# A Small Binder at a Proline-Rich Loop

A proline in a loop was the landmark of this site, its ring offering a small, rigid, nonpolar surface. The target was a DUF2513 domain-containing protein from an unclassified Bradyrhizobium, and the binder was a 64-residue miniprotein.

The target sequence: MTRNMDTIRTLLLRLEALPIPTGAPFVLIDGNSEGVKVLADEDPRDLTYHLGLLKDKGLITSPGTNNMDSRIRFSGLSWDGYDFLDSVRDDKIWLKTKGAVERAGGFTLDLIIDLAKGFLKKQIENQTGIKL

The starting binder: MSLRERILRRAEELAERFAAELGVDEIDITMGYDEDGEPAADMDFVTPDDISLVVQYSAEFLNQ

Co-folded model of the target and the binder:
């Protein structure tokens, strides 16, 4: 299985929208969880793989002890998770960011964030006439 | 009361609160074990927006 930029962004959007009830310490999720899997053709194994990447990178909060189960304890996005998601939330910014990542021949979350913020800056400059 | 019974009793209390908060008619509670092999209750419910959630309550949270 390989990292997929669209899957990372889509999972963070779906996780942000999960209705975790007040007082719950976490929910258990994996690629089979309906709150994470919105489309019937999504491969649960690929979603589970990407959930693990989100946890390992620290983009989501996973409270408690060692997570050796395929299911992940999820209690919310971390600050880093929100910073990434806010950078790429706009579809136009996301499309430009993907194109630049493909041309760069590399793929890291830090590169994605830097490119997305750059495109957002250009968009604001174009809309306002102000150089940032 | 046994550890398993204490966990179940607390999960039932939480399930009533979660159901009321989320507008869910019922929550299925299943006793089992967490990833560390400790007794745990899984509270399975579906929100009105058709989102399925599993909240797990284990011995580590009994002391609140």
């Amino acid at each position: 299985m390989t990292r997929n930029m669209d899957t990372i962004r889509t999972l963070l959007l779906r996780l942000e929208a999960l209705p975790i009830p007040t007082g719950a310490p976490f929910v258990l999720i994996d690629g089979n969880s309906e709150g994470v899997k919105v489309l019937a053709d999504e491969d649960p194994r690929d979603l589970t793989y990407h959930l693990g990447l989100l946890k390992d990178k620290g983009l989501i909060t996973s409270p408690g002890t060692n997570n050796m189960d395929s299911r992940i304890r999820f209690s919310g996005l971390s600050w880093d998770g929100y910073d990434f998601l806010d950078s790429v939330r706009d579809d136009k910014i996301w499309l430009k960011t993907k194109g630049a990542v493909e041309r760069a021949g590399g793929f890291t979350l830090d590169l994605i964030i830097d490119l997305a913020k750059g495109f957002l800056k250009k968009q604001i400059e174009n809309q306002t006439g102000i150089k940032l | 009361m046994s550890l398993r019974e204490r966990i179940l009793r607390r999960a039932e209390e939480l399930a009533e609160r979660f159901a009321a908060e989320l507008g869910v008619d019922e929550i299925d509670i299943t006793m089992g074990y967490d990833e560390d092999g400790e007794p745990a209750a899984d509270m399975d419910f579906v929100t009105p927006d058709d989102i399925s959630l599993v909240v797990q309550y284990s011995a580590e949270f009994l002391n609140q």

Every structure and binding effect here was a model prediction, and experiments might show something different.

That proline was the target's Pro21, in a loop running from Leu18 to Phe26. The site also took in a strand carrying Val27 and Leu28, the helical Glu34, a second loop around Thr65, and Arg73. Each candidate was made from the best design so far, which we'll call the template, and compared with it. All replacements were in the binder.

## Glu21Asp

The binder's Glu21, in its first helix, lay against the target's Pro21 and Thr22 and hydrogen-bonded to Thr22, backbone included. Replacing it with aspartate was predicted to destabilize the complex. No reliable pose emerged. Aspartate kept the charge but was one carbon shorter, so reach probably mattered.

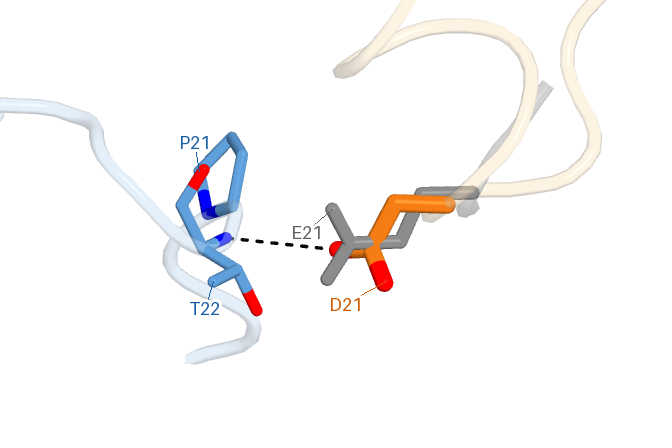
Glu21Asp beside the target's Pro21 and Thr22, with the old side chain gray, the new one orange and target residues blue. Throughout, dashed lines are the polar contacts of just the one model drawn; the discussion ignores those that don't recur across predictions.

## Leu53Phe

Leu53, on the binder's third strand, rested on the target's Pro19. With phenylalanine there, predicted binding worsened. The ring reached the target's Pro19, Pro21 and Val27, and the binder's Glu35 gained a salt bridge to the target's Arg73. But the binder's Phe45 lost its contact with that Pro21, suggesting that the larger ring displaced a useful neighbor.

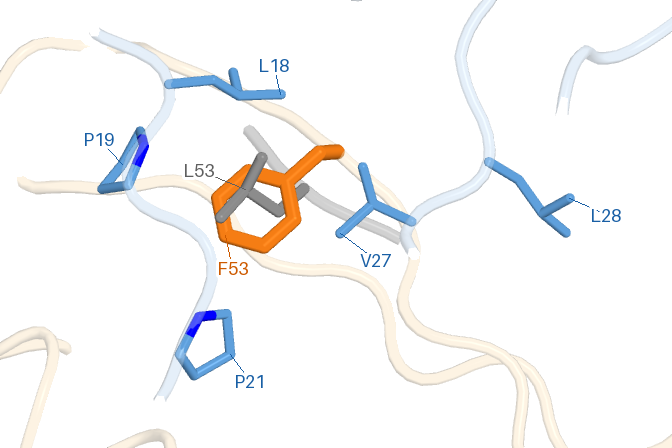
Leu53Phe with the target's Pro19, Pro21 and Val27.

## Ser52Asp/Leu53Thr/Phe61Gly

Ser52 grazed the target's Glu34, Leu53 covered its Pro19, and Phe61, in a binder loop, lay against its Pro25 and Phe26. Introducing these three replacements greatly decreased predicted affinity, and the binder's placement became uncertain. Lost nonpolar surface and an acid placed near another acid were both plausible causes, but their shares could not be separated.

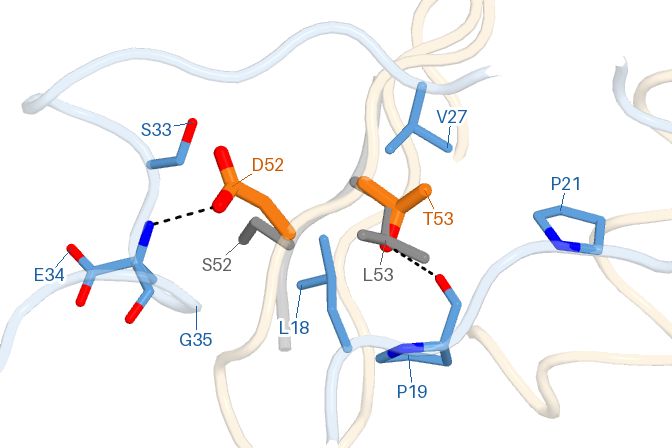
Ser52Asp and Leu53Thr near the target's Pro19, Pro21 and Glu34.

## Asp36Asn

Asp36, in a binder loop, hydrogen-bonded to the target's Thr65. Carrying asparagine instead, the binder was expected to attach more firmly, and this candidate became the template.

Asn36 itself only brushed the target's Thr65, Asn67 and Met68. Its neighbor Glu35 left the target's Asn67, settled against Thr65 and hydrogen-bonded to the backbone of Thr65 and Asn66. Removing one charge from this acidic binder loop may have let it sit more comfortably.

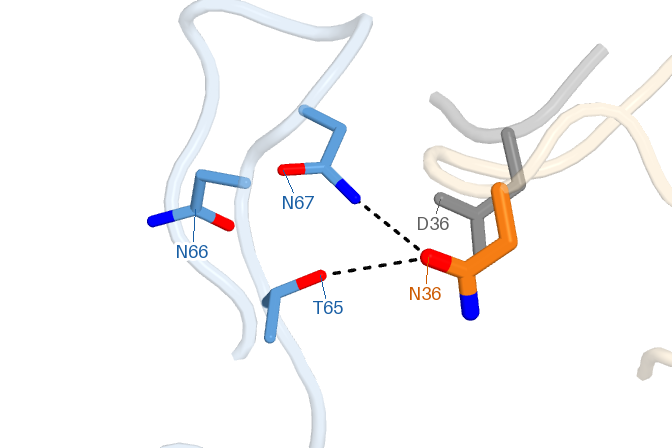
Asp36Asn beside the target's Thr65, Asn66 and Asn67.

## Phe18Arg

Phe18, in the binder's first helix, covered the target's Pro21, Gly23 and Ala24. The computed effect of arginine there was strongly unfavorable. No dependable pose remained, and a flexible, charged side chain was presumably a poor substitute for a flat ring on this nonpolar patch.

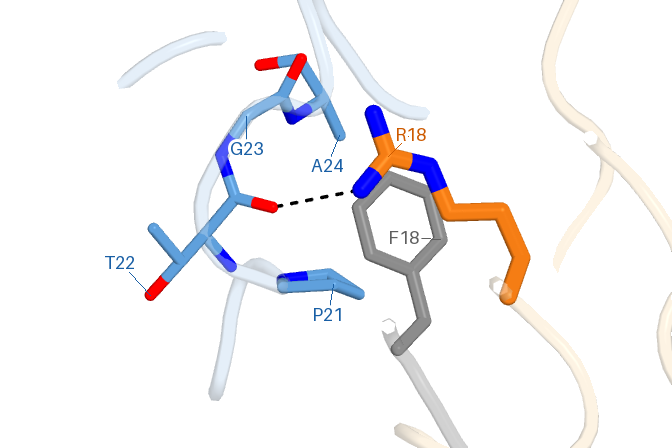
Phe18Arg with the target's Pro21, Thr22, Gly23 and Ala24.

## Asp44Pro

Asp44, on the binder's second strand, had no lasting contact with the target. With proline there, predicted binding came out far weaker than for the template, and the pose was uncertain. Contacts did not explain this, but proline lacks a backbone amide hydrogen and may have disrupted the binder's own sheet.

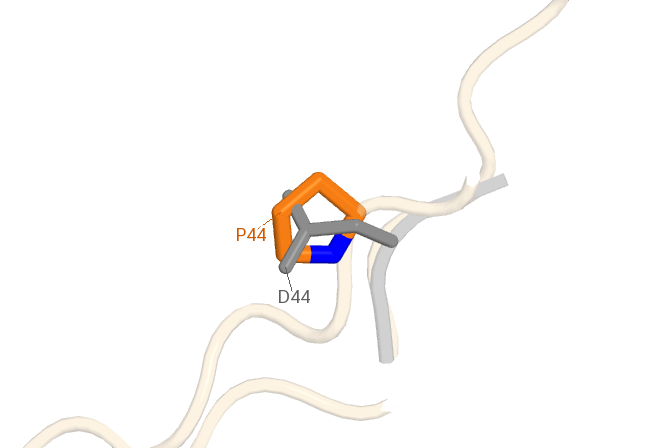
Asp44Pro laid onto the template's pose, with no target residue close enough to draw.

## Glu21Leu

Here the binder's Glu21, with its packing on the target's Pro21 and hydrogen bonding to Thr22, gave way to leucine. The replacement sharply destabilized the modelled complex, leaving no convincing pose. Leucine offered nonpolar surface, but its side chain could not hydrogen-bond, which was probably the cost.

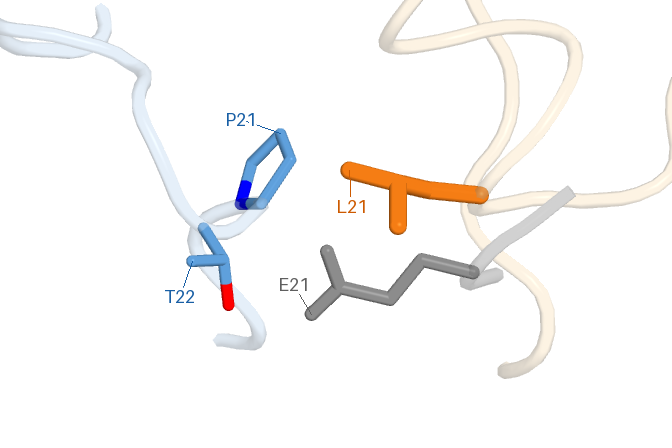
Glu21Leu beside the target's Pro21 and Thr22.

## Asp34Val/Thr47Ile/Glu60Gln

The binder's loop residues Asp34 and Glu60 both formed salt bridges with the target's Arg73, while Thr47, on the second strand, skimmed its Pro19. Predicted binding with all three replaced worsened greatly, and no pose could be trusted. Stripping the acids from around the arginine was a likely cause, though no single replacement could be blamed.

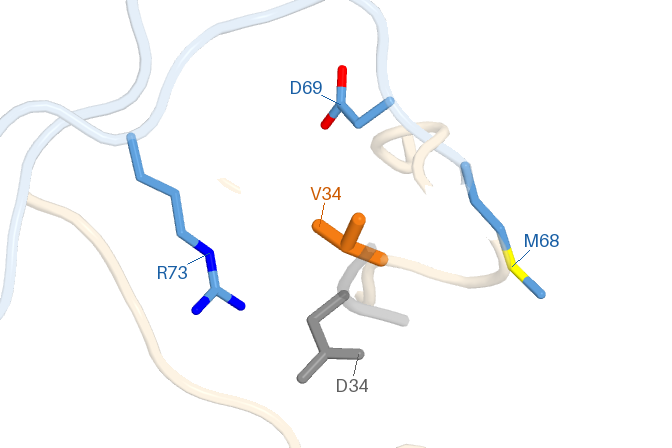
Asp34Val laid onto the template's pose, near the target's Met68, Asp69 and Arg73.

## Glu60Gln

Now consider just one of those replacements, at the Glu60 that paired with the target's Arg73. Introducing glutamine decreased predicted affinity. Gln60 was similar in size but barely reached the arginine, which pointed to the charge as the useful feature. The triple replacement had fared worse still, so its other changes probably added to the loss.

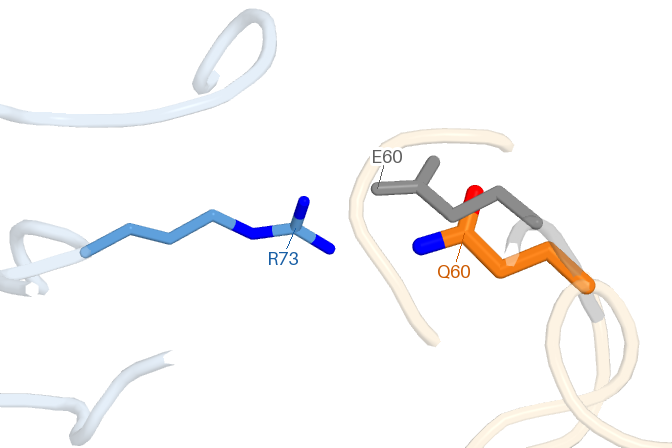
Glu60Gln beside the target's Arg73.

## Thr47Gln

Thr47 made only glancing contact with the target's Pro19. Carrying glutamine there, the binder was predicted to attach less firmly. Gln47 found no steady partner. The binder's Leu53 traded the target's Pro19 for Val27, and its Phe18 lost the target's Gly23. The compact threonine may have helped keep the surrounding packing in place.

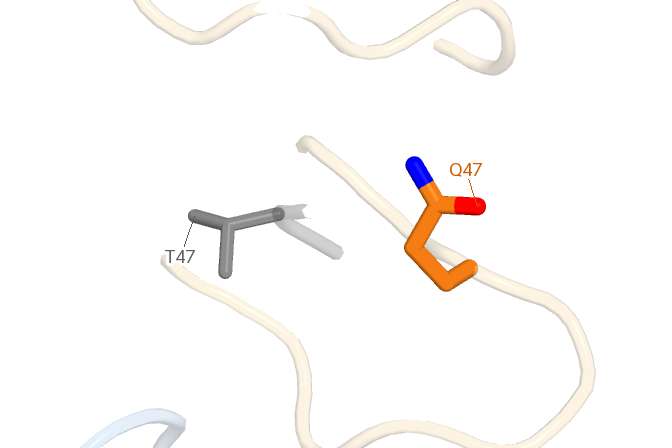
Thr47Gln, with the old binder laid onto the new pose and no target residue close enough to draw.

## Glu21His

This candidate put histidine in place of Glu21, the binder's partner for the target's Pro21 and Thr22. The predicted effect was very unfavorable, with no well-defined pose. Histidine can hydrogen-bond, so polarity alone was apparently not enough, and its ring probably could not match glutamate's geometry.

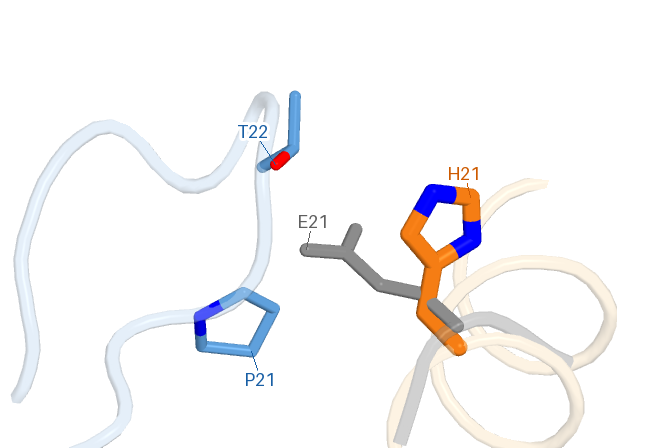
Glu21His beside the target's Pro21 and Thr22.

## Val55Trp

Val55, on the binder's third strand, nestled against the target's Pro21 and Ala24. With tryptophan, computed binding came out much weaker than for the template. The binder had no clear placement, most likely because the indole was too large for a space that valine had filled.

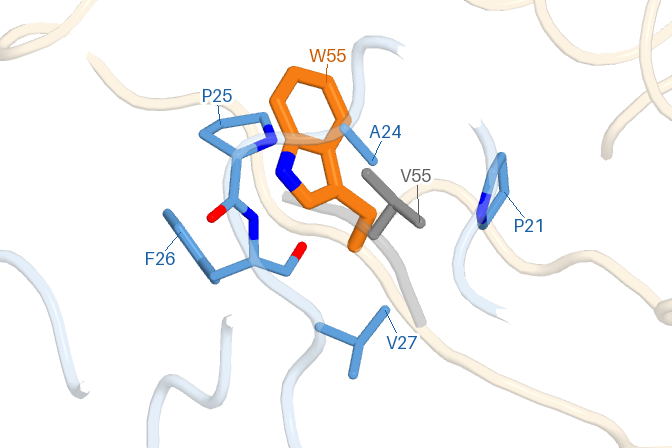
Val55Trp with the target's Pro21, Ala24, Pro25, Phe26 and Val27.

## Tyr57Arg

Tyr57, farther along that strand, leaned on the target's Pro25. Arginine there was predicted to destabilize the complex severely, and no credible pose was found. Aromatic rings pack well against proline, and giving that up may have mattered, as may bringing a positive charge toward the target's Arg73.

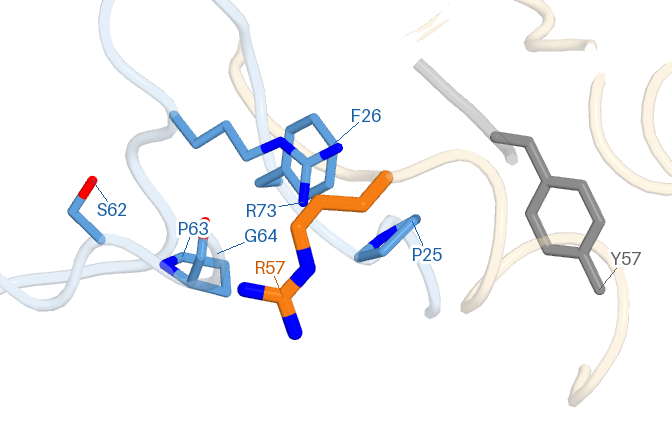
Tyr57Arg laid onto the template's pose, near the target's Pro25, Phe26, Pro63 and Arg73.

## Glu21Val

Valine was also tried at the binder's Glu21, opposite the target's Pro21 and Thr22. Modelled binding worsened markedly, and the pose was unresolved. Short, branched and nonpolar, valine fitted the reading that this position needed both glutamate's length and its hydrogen-bonding tip.

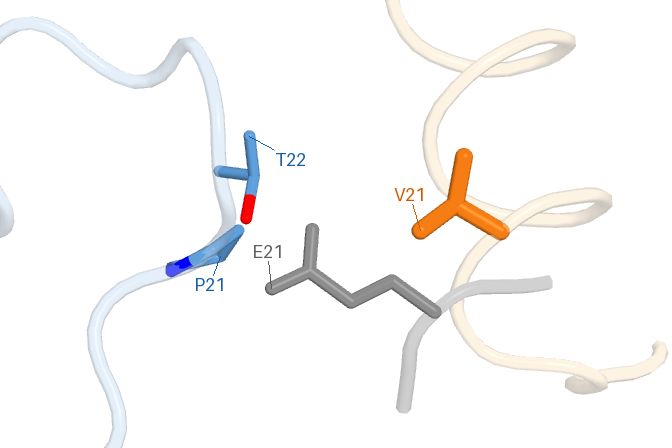
Glu21Val beside the target's Pro21 and Thr22.

## Leu14Met/Asp50Gly/Leu62Glu

Leu14, in the first helix, and Leu62, in a loop, had no steady target contacts, and Asp50, on the third strand, just brushed the target's Glu34. Introducing these replacements greatly increased predicted affinity, and the candidate became the template.

Met14 reached the target's Pro25, Gly50 still only brushed its Glu34, and Glu62 had no steady contact. The binder's Gln56 gained a backbone-to-backbone hydrogen bond with the target's Phe26, while its Glu35 let go of the target's Thr65 and Asn66. Added packing, better strand pairing and less repulsion between acids could all have helped, but no replacement was tested alone.

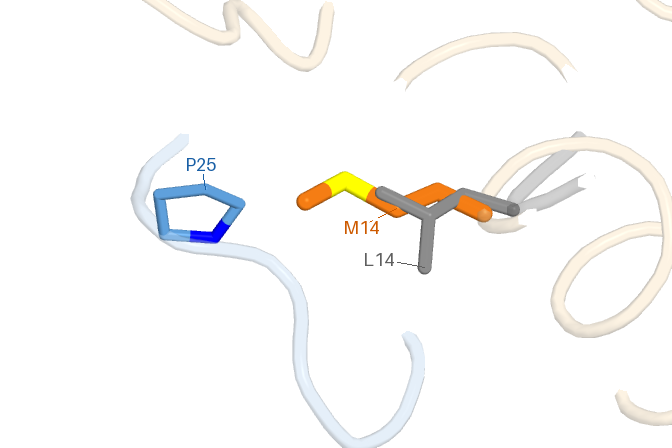
Leu14Met beside the target's Pro25.

## Asn36Tyr

In this template, Asn36 lightly touched the target's Thr65, Asn66, Asn67 and Arg73. Carrying tyrosine there, the binder was expected to attach far less firmly.

Tyr36 did lie against the target's Thr65 and hydrogen-bond to it, backbone included. However, the binder's Asp34 lost its salt bridge to the target's Arg73, and Gln56 lost its backbone bond to the target's Phe26. The bulky ring seemed to gain local contacts at the expense of more valuable ones.

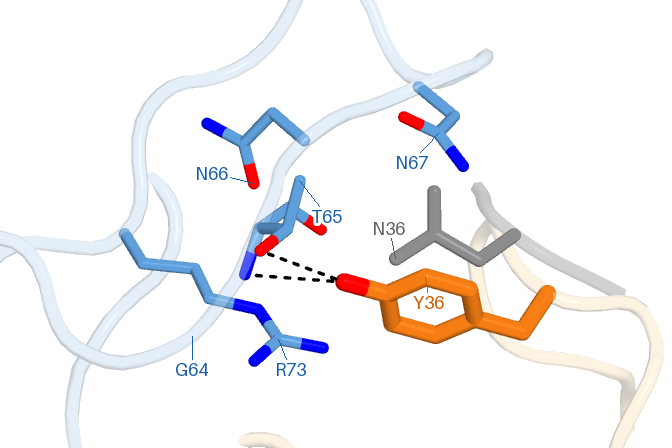
Asn36Tyr with the target's Thr65, Asn66, Asn67 and Arg73.

## Ser52Pro

Ser52, on the third strand, made slight contact with the target's Glu34. The computed effect of proline was favorable, making this candidate the template. Pro52 packed against that glutamate, although the binder's Val54 stopped packing on the target's Leu28. The ring may have added useful surface while stiffening a backbone whose shape already suited it.

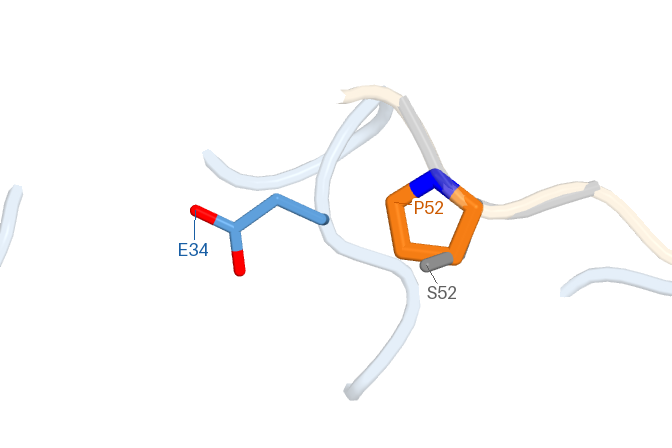
Ser52Pro beside the target's Glu34.

## Ile51His

Ile51, next door, sat on the target's Pro19. With histidine, predicted binding came out far weaker than for the template. His51 still met the target's Pro19 and added its Glu34, so contacts did not explain the loss. Perhaps a polar ring covered the proline less well than a branched hydrocarbon did.

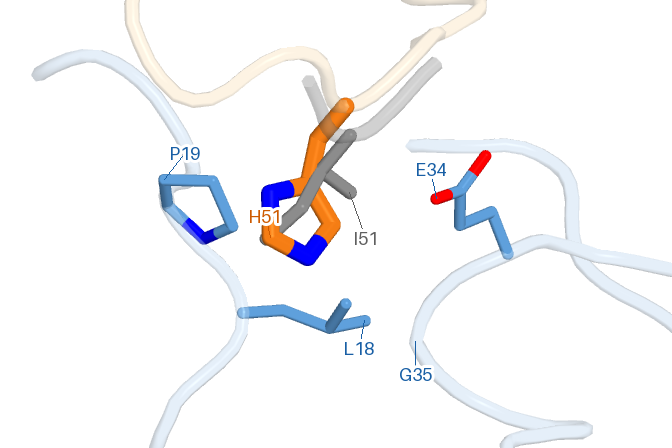
Ile51His with the target's Leu18, Pro19, Glu34 and Gly35.

## The resulting design

The best design carried Leu14Met/Asp36Asn/Asp50Gly/Ser52Pro/Leu62Glu. It was predicted to bind far better than the starting binder, with a confidently modelled interface.

Its sequence: MSLRERILRRAEEMAERFAAELGVDEIDITMGYDENGEPAADMDFVTPDGIPLVVQYSAEFENQ

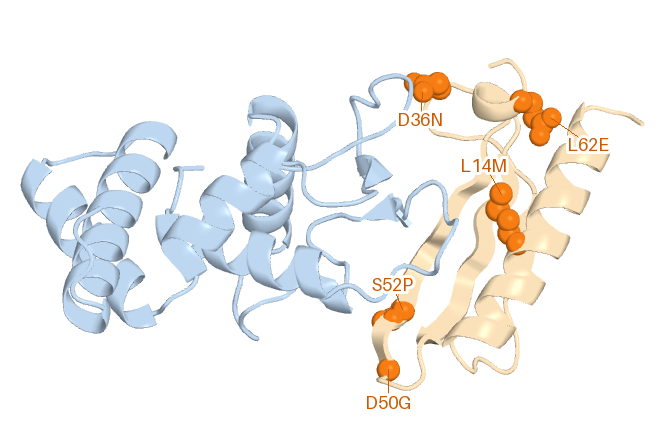
The final complex, with the target pale blue, the binder pale orange and side chains that differ from the start as orange spheres.

## What this target wants from a binder

The predictions favored well-fitted nonpolar cover for the proline-rich loop. The binder's Phe18, Leu22, Phe45 and Val55 surrounded the target's Pro21, while its Thr47, Ile51 and Leu53 covered the target's Pro19. Met14 met the target's Pro25, though its individual worth was untested, and tyrosine was preferred to arginine at binder position 57.

On the polar side, the predictions favored glutamate at binder position 21 for the target's Thr22, and acids facing its Arg73 from position 60 and probably 34. The backbones of the binder's Val54 and Gln56 paired with the target's Leu28 and Phe26. A modest, neutral asparagine suited binder position 36, and proline suited 52.

They argued against extra bulk at binder positions 36, 47, 53 and 55, arginine at 18, histidine at 51, and proline at 44. Several candidates gained contacts and still lost predicted affinity, so a new contact was best judged alongside whatever it displaced.